The target was the archaeal ketoisovalerate oxidoreductase subunit VorD.

Target sequence: MFILSSAVSISMAKDKKLVQSTNCNGCGICVTVCPTNTKLSKAEDFDIEAAKLAIHVTNGNAVIDYEACIACGICSKNCPVGSLTMVQI

Starting antibody Fv, numbered sequentially along each chain: VH: QVQLQQSGPRLVRPSQTLSLTCAISGDSVSNTELSWSWIRQSPSRGLEWLGRTNIIFPHGNKYAVSVESRITVNPDTSRNQFTLQLNSVTPEDTALYYCARIHIRDEGGRYFDYWGQGTLVTVSS VL: QSALTQPASVSGSPGQSITISCTGTSSDIRNLKDVHWYQQHPDKAPKVLLYEVSKRASGVSSRFSGSKSGNTASLTISGLQAEDQADYHCQSSLKKGRYVFGGGTKLTVL

In silico complex, binder last:
């Protein structure tokens, strides 16, 4: 894929933001379906305790790392309780 | 309310595979905040962590360097359990084997909070 | 030979205080702020006493305390009682997502 000389075009993937409402049940489906997490999990030196996951569950709630999240929306499509949504920014 | 119940043979012959099962009640082997480990204990080596599994990341299993060529730890979601397989055992593998639970991303610490009852496995002819 | 070193045994009399050390000398130790302590009575599984150096697990007496200096974590038991006679293990994390236990310390209450 050609990212294109325009580094400006890279920011087009940031026209949406993943947000979480308060009804998360902590099921972890979002963690397993996240393509960023899956890519990290294939590294030889992968350490699940230290990895910079784009989304993970802590104390029963999903936590989003916005530096790692690519705003693809796959987790929101798969959230069984609708806790995760994509909003325009 | 979390309980880990172990099962498996107590005598294994040299060169065979040691297989143990840990059944989980009050929790789920699929819980993404948790990891499930096997730990053994012998008088000469004390407590020895062997390996863990986590259902979420197939490449996230991790094993102690001392056994990594011979060990597999597998989750079984349909039975809510996980297993230990240790191949090519020798008398050096004689030990008391425990399964145990650990939180993997808890800010409060990464300690083994629930343990099975222990299974003494003897490797001899 | 564990990456965490504990004395093989310690002893004390009832009412005294004793300290058990746990020293991480291997570069494989991720960091010592994640040192945990377990008590193990005969024929029982280990039970967590302290986590993250000094935090007490639920139901653990304030007679058990922990500290760290440099590469050494310490478990201190004050007001020693007969029921404190047990094995004590420290545990920490290694790099690359592995775990390690110390060799264990047998506490004898005289």
């Amino acid at each position: 894929m050609f990212i294109l000389s325009s580094a400006v075009s890279i920011s087009m993937a940031k026209d949406k933001k993943l947000v979480q409402s308060t009804n998360c049940n902590g099921c972890g489906i979002c963690v397993t379906v996240c393509p960023t997490n899956t890519k990290l999990s294939k590294a030889e030196d992968f350490d699940i305790e230290a990895a910079k996951l784009a989304i993970h569950v802590t104390n029963g709630n999903a936590v989003i790392d916005y530096e790692a999240c690519i705003a693809c929306g796959i987790c929101s499509k798969n959230c069984p309780v609708g806790s995760l949504t994509m909003v325009q920014i | 309310q979390v309980q880990l119940q172990q099962s498996g043979p107590r005598l294994v012959r040299p060169s065979q595979t040691l297989s143990l099962t840990c059944a989980i009640s009050g929790d789920s082997v699929s819980n993404t905040e948790l990891s499930w480990s096997w730990i053994r204990q012998s008088p000469s080596r004390g407590l020895e962590w062997l390996g863990r599994t986590n259902i979420i990341f197939p490449h996230g299993n991790k094993y102690a360097v001392s056994v990594e060529s011979r060990i597999t730890v597998n989750p079984d979601t349909s039975r809510n359990q996980f297993t230990l397989q240790l191949n090519s055992v020798t008398p050096e593998d004689t030990a008391l084997y425990y399964c145990a639970r650990i939180h993997i991303r808890d800010e409060g610490g990464r300690y083994f909070d629930y343990w099975g009852q222990g299974t003494l496995v003897t490797v001899s002819s | 030979q564990s990456a965490l070193t504990q004395p093989a045994s310690v002893s004390g009399s009832p009412g005294q205080s004793i300290t058990i050390s746990c020293t991480g000398t291997s570069s494989d130790i991720r960091n010592l702020k994640d040192v945990h302590w377990y008590q193990q009575h005969p024929d029982k599984a280990p039970k967590v006493l302290l986590y993250e150096v000094s935090k007490r697990a639920s139901g653990v007496s304030s007679r058990f305390s922990g500290s760290k200096s440099g590469n050494t974590a310490s478990l201190t038991i004050s007001g020693l009682q007969a029921e404190d006679q047990a094995d004590y293990h420290c545990q920490s994390s290694l790099k690359k997502g592995r775990y390690v236990f110390g060799g264990g310390t047998k506490l004898t209450v005289l």

All structures and binding changes were computed predictions, not laboratory measurements.

For the H:F57I/H:R110H mutant, predicted affinity fell relative to the starting parent sequence (H: and L: mark the antibody's heavy and light chains, and target residues have no prefix). H:Phe57 in CDR-H2 had nestled among Val31, Phe46, Ile48 and Leu53, while H:Arg110 in CDR-H3 had formed a salt bridge with Glu49. The mutant could not be placed reliably, possibly because it lost aromatic bulk, positive charge or both.

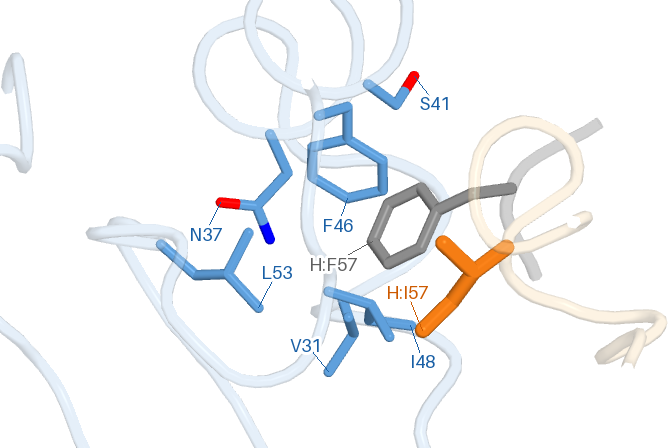
H:F57I overlaid on the parent pose near Val31, Phe46 and Ile48, with the old side chain gray, the new one orange and target residues blue. These views use one predicted model apiece and draw its polar contacts as dashes; the text counts only contacts that most of the models share.

Predicted affinity for H:T32Q/H:F57L came back about level, so the parent sequence stayed. In CDR-H1, H:Gln32 kept threonine's contact with Gly28, reached Val57 and hydrogen-bonded to the Gly26 backbone. H:Leu57 retained Val31, Ile48 and Leu53 but lost Asn37, Ser41 and Phe46. Elsewhere, L:Lys96 gained a salt bridge with Glu44. Gains and losses may have cancelled.

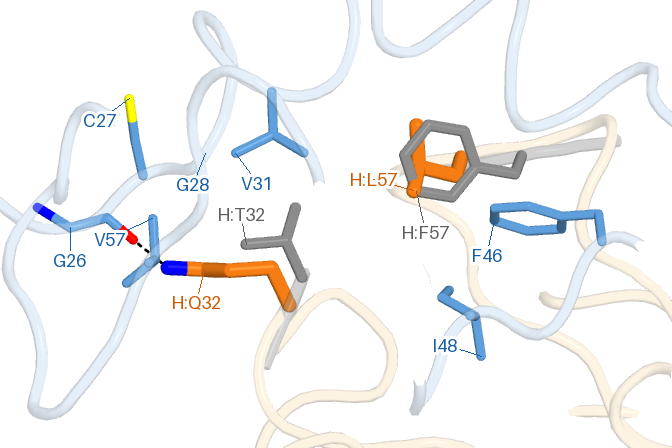
H:T32Q/H:F57L with Gly26, Gly28, Val31, Phe46, Ile48 and Val57.

Our model suggested that H:I104H/L:G97V hindered recognition of the target. H:Ile104 in CDR-H3 had rested against Ile48, and the backbone of L:Gly97 in CDR-L3 had hydrogen-bonded to Asp47. No dependable complex emerged. Histidine may have suited the nonpolar contact poorly, or valine may have strained a loop shaped by glycine.

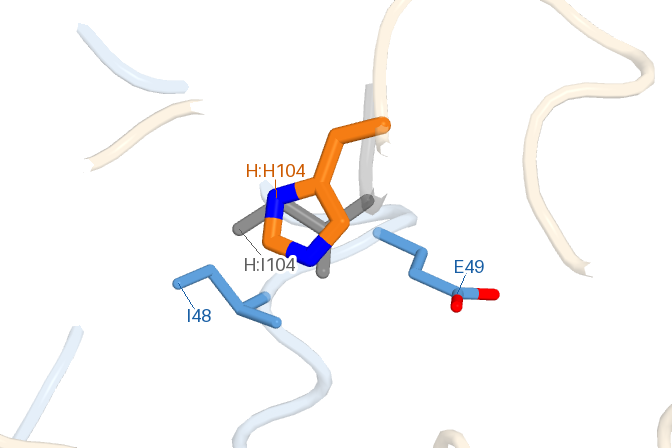
H:I104H overlaid on the parent pose beside Ile48 and Glu49.

For H:T32H/H:I104R, predicted affinity stayed roughly level, and neither mutation was kept. H:His32 added Cys27 to the existing Gly28 contact, while H:Arg104 exchanged packing against Ile48 for a hydrogen bond to its backbone. H:Ser35 gained a bond to Glu49, but H:Arg105 lost its bonds to the Ile48 and Ala51 backbones, suggesting a trade with little net benefit.

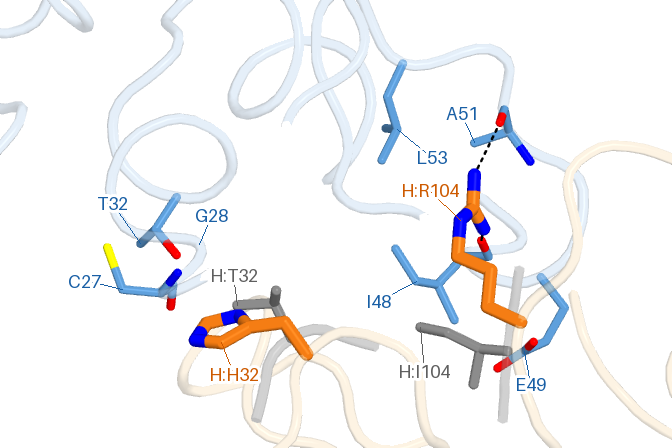
H:T32H/H:I104R with Cys27, Gly28, Ile48, Glu49 and Ala51.

H:R105S/L:R30N was flagged as down in predicted affinity. H:Arg105 in CDR-H3 had bonded to the Ile48 and Ala51 backbones while lying against Leu53 and His56. L:Arg30 in CDR-L1 had formed salt bridges with Asp47 and Glu49. The mutant's binding position was uncertain, and its short, neutral side chains probably could not replace arginine's reach and charge.

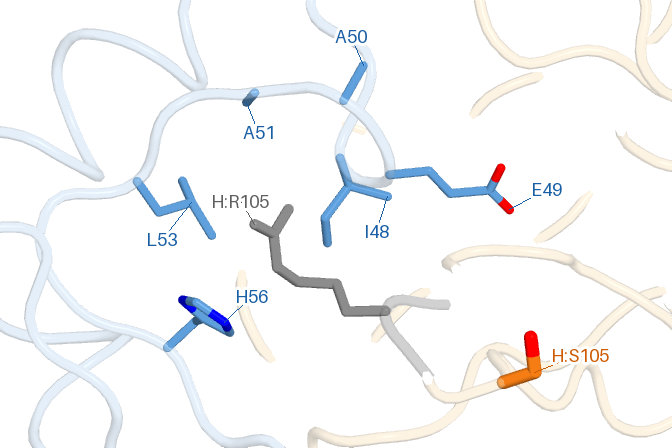
H:R105S overlaid on the parent pose near Ile48, Ala51, Leu53 and His56.

The model indicated that H:R105L alone also impaired recognition. It produced no trustworthy arrangement of the complex. Leucine offered nonpolar surface for Leu53 and His56, but had neither arginine's length nor its side-chain hydrogen-bond donors, so hydrophobicity alone appeared insufficient here.

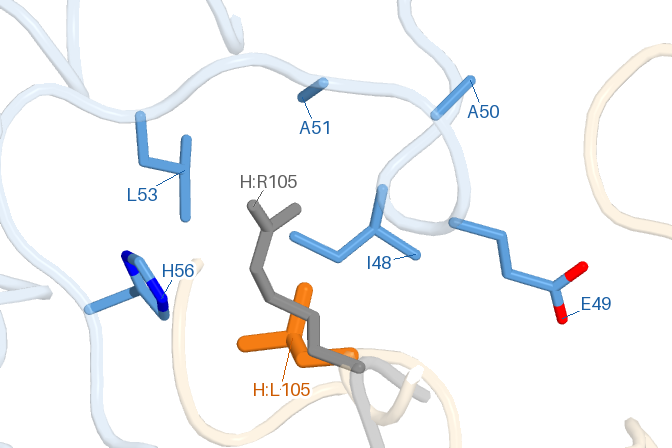
H:R105L with Ile48, Ala51, Leu53 and His56.

For H:E33T/L:R30Y, expected affinity fell below that of the parent sequence. H:Glu33 in CDR-H1 had lain along Val57 and Thr58 and hydrogen-bonded to the backbones of Asn59 and Gly60. Threonine may have been too short to do the same, and tyrosine lacked the charge for the L:Arg30 salt bridges. The mutant had no reliable placement, and either mutation could have been responsible.

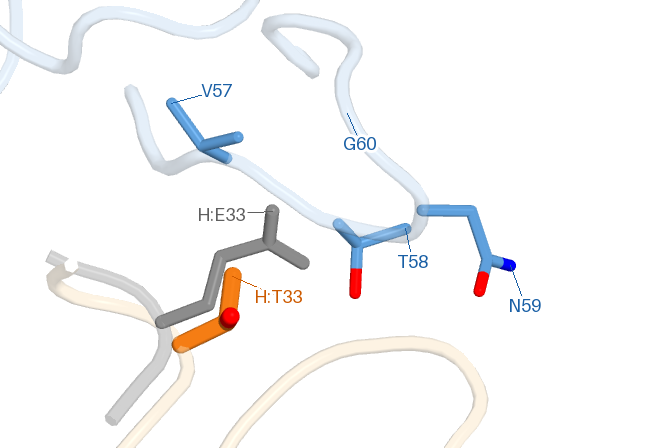
H:E33T overlaid on the parent pose beside Val57, Thr58, Asn59 and Gly60.

Predicted affinity for H:G60A registered as up, and this mutant became the parent sequence. H:Gly60 in CDR-H2 had only grazed Phe46, whereas alanine settled against it, and neighbouring H:His59 gained a hydrogen bond to Ser41. The added methyl group plausibly filled a small gap beside the aromatic residue and may also have steadied the loop.

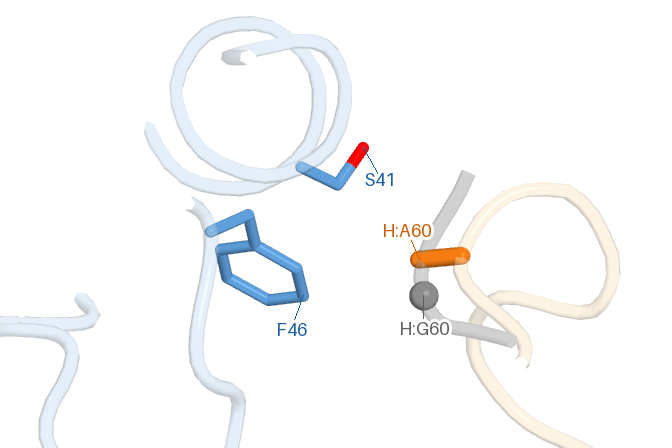
H:G60A with Ser41 and Phe46.

Our model suggested that H:R105G severely hindered recognition. In the new parent sequence, H:Arg105 had steady contact only with His56, yet removing its side chain left the complex unresolved. That contact alone hardly explained so large a loss, and glycine may also have loosened CDR-H3.

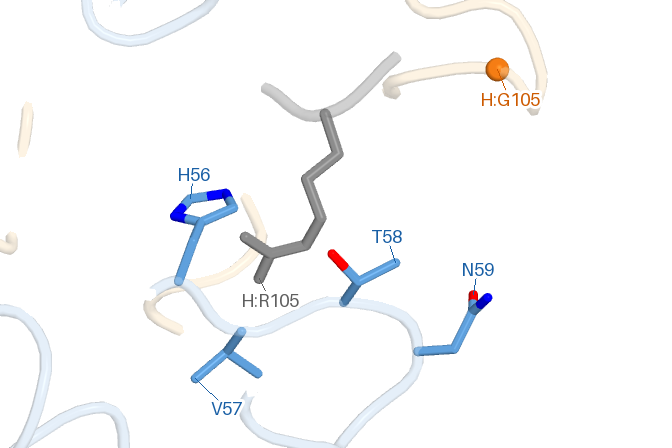
H:R105G overlaid on the parent pose near His56, Val57, Thr58 and Asn59.

For H:E33T/H:I104T, predicted affinity fell sharply. The mutations removed the glutamate that had bonded to the Asn59 and Gly60 backbones and the isoleucine that had met Ile48. No credible binding geometry was found. The shorter threonines may have fallen short at either site, but their effects could not be separated.

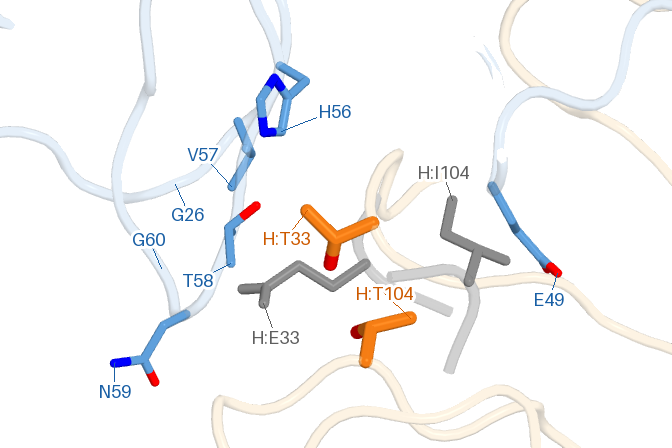
H:E33T/H:I104T with Glu49, Val57, Thr58, Asn59 and Gly60.

H:E33N/H:R105I came back far down in computed affinity, with no secure placement on the target. Asparagine lacked the length and charge that H:Glu33 had presented to the Asn59 and Gly60 backbones. Branched isoleucine replaced the long arginine beside His56, a change that could have sufficed on its own, given the single mutants at that position.

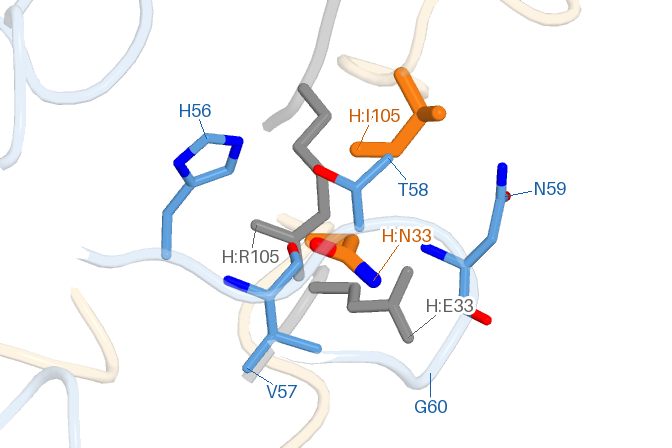
H:E33N/H:R105I with the target stretch from His56 to Gly60.

The model indicated that H:I56L/L:K96G greatly enhanced recognition, and both mutations entered the parent sequence. In CDR-H2, H:Leu56 kept isoleucine's contacts with the helical Val31 and Thr32 and also reached Gly28. In CDR-L3, L:Lys96 had leaned on Asp45, whereas glycine only skimmed Asp45, Phe46 and Asp47. H:Thr32 traded its Gly28 contact for a bond to the Gly26 backbone, and H:Arg105 regained Leu53. Leucine's shape may have fitted the helix better, or glycine may have relaxed the light-chain loop, but neither was tested alone.

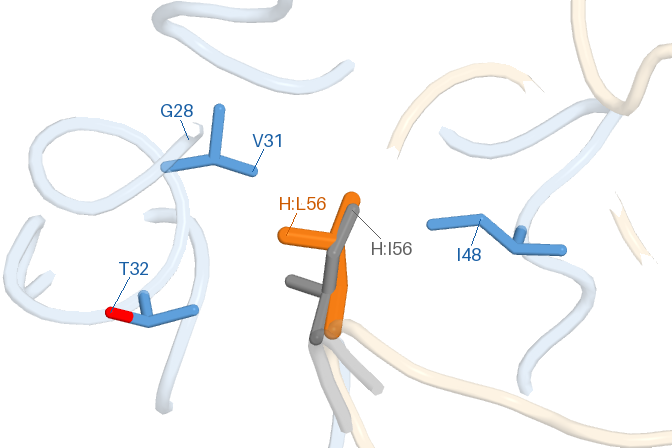
H:I56L with Gly28, Val31, Thr32 and Ile48.

For L:S93I, predicted affinity fell relative to this parent sequence. Both serine and isoleucine at this CDR-L3 position made only marginal contact with Glu49. Elsewhere, H:Leu56 gained Ile48 and H:Glu107 lost its hydrogen bond to Asn59. These contacts did not clearly explain the decline, although nonpolar bulk may have been unwelcome near a carboxylate.

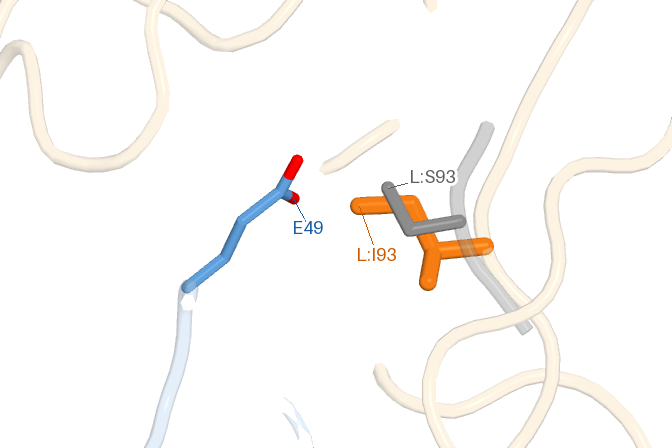
L:S93I beside Glu49.

H:F57S was flagged as steeply down in predicted affinity. The phenylalanine ring had occupied the space between Val31, Ser41, Phe46 and Ile48, and without it the model could not settle on a complex. Small, polar serine presumably left this largely hydrophobic patch unfilled.

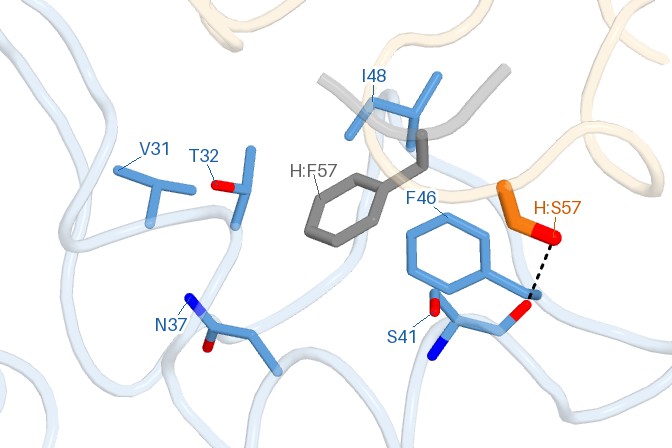
H:F57S with Val31, Ser41, Phe46 and Ile48.

Our model suggested that H:T32E/H:F57L strongly hindered recognition. H:Glu32 touched Val57 but lost threonine's bond to the Gly26 backbone. H:Leu57 gained Leu53 while giving up Ser41 and Phe46, and H:His59 lost its hydrogen bonding to Ser41. Because H:F57L had been tolerated alongside H:T32Q, glutamate's charge was a possible cause, though the parent sequence had also changed since then.

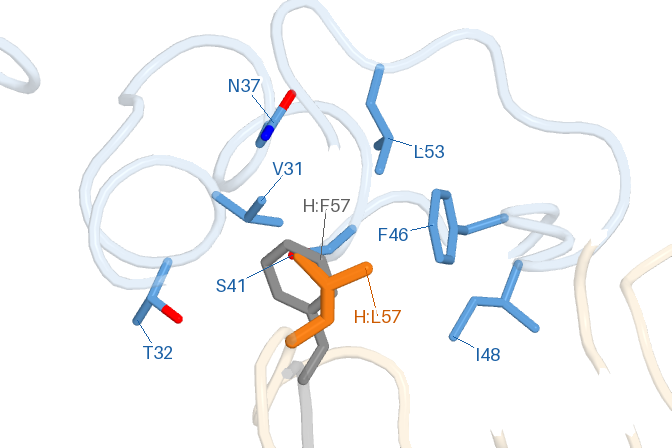
H:F57L with Val31, Ser41, Phe46, Ile48 and Leu53.

For L:G97D, predicted affinity dropped far below that of the parent sequence. Glycine had only brushed Asp47, whereas aspartate pressed against both Asp47 and Glu49. Repulsion between like charges probably outweighed the hydrogen bond its backbone made to Asp47. H:Arg110 also lost its bond to the Glu49 backbone, and H:Glu107 its bond to Asn59.

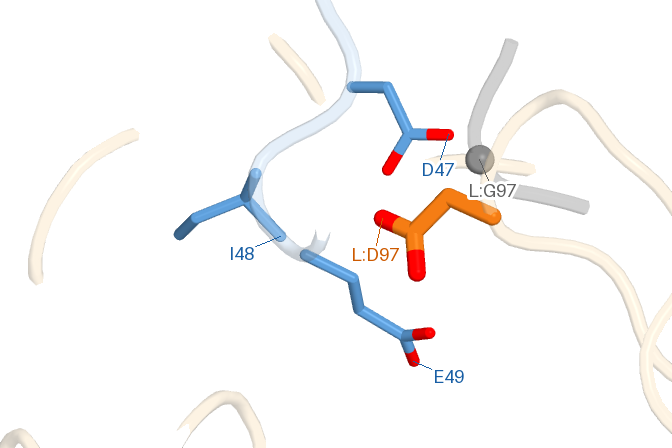
L:G97D with Asp47, Ile48 and Glu49.

Predicted affinity for H:T32V/H:E107D came back higher, and both mutations were kept. H:Val32 gave up threonine's hydrogen bond to Gly26 and instead fitted against Cys27, Gly28 and Val57. In CDR-H3, H:Glu107 had touched and bonded to Asn59, while the shorter aspartate made no lasting target contact. Valine's nonpolar packing offered a plausible explanation, but its contribution was not isolated.

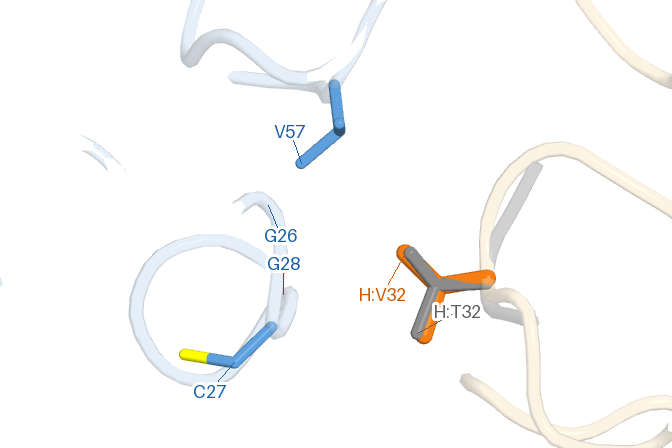
H:T32V with Gly26, Cys27, Gly28 and Val57.

The top-ranked design carried H:T32V/H:I56L/H:G60A/H:E107D/L:K96G. It had a confidently modelled interface and was predicted to bind far better than the starting antibody.

Final sequence: VH: QVQLQQSGPRLVRPSQTLSLTCAISGDSVSNVELSWSWIRQSPSRGLEWLGRTNILFPHANKYAVSVESRITVNPDTSRNQFTLQLNSVTPEDTALYYCARIHIRDDGGRYFDYWGQGTLVTVSS VL: QSALTQPASVSGSPGQSITISCTGTSSDIRNLKDVHWYQQHPDKAPKVLLYEVSKRASGVSSRFSGSKSGNTASLTISGLQAEDQADYHCQSSLKGGRYVFGGGTKLTVL

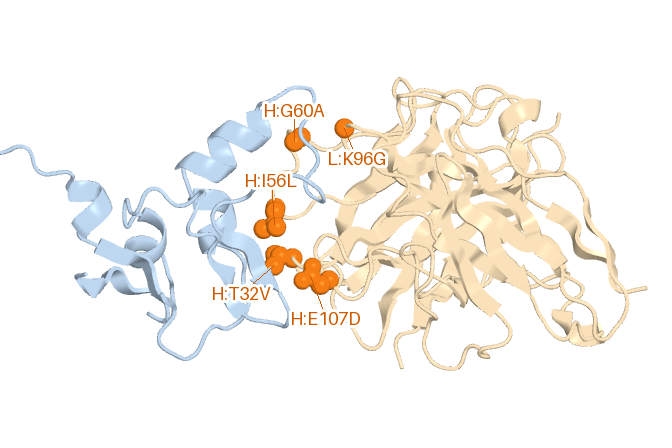
The whole final complex, with the target pale blue, the antibody pale orange and side chains that differ from the start as orange spheres.

Overall, the predictions favored nonpolar CDR-H2 side chains against the patch formed by Val31, Phe46 and Ile48: aromatic H:Phe57, small H:Ala60 and H:Leu56, the last tested only with L:Gly96. They also favored long side chains able to hydrogen-bond to the target backbone, namely H:Arg105 at Ile48 and Ala51 and, on evidence from paired mutations, H:Glu33 at Asn59 and Gly60. In the preferred design, positive H:Arg110 and L:Arg30 met the acidic loop bearing Asp47 and Glu49, supported by hydrogen bonds from L:Tyr99 and the L:Gly97 backbone. H:Val32 and H:Ile104 supplied further packing at positions that tolerated some variation. The predictions argued against replacing H:Arg105, shortening H:Glu33, exchanging H:Phe57 for a small polar residue, adding nonpolar bulk at L:Ser93, or placing a negative charge at L:Gly97 beside the acidic loop.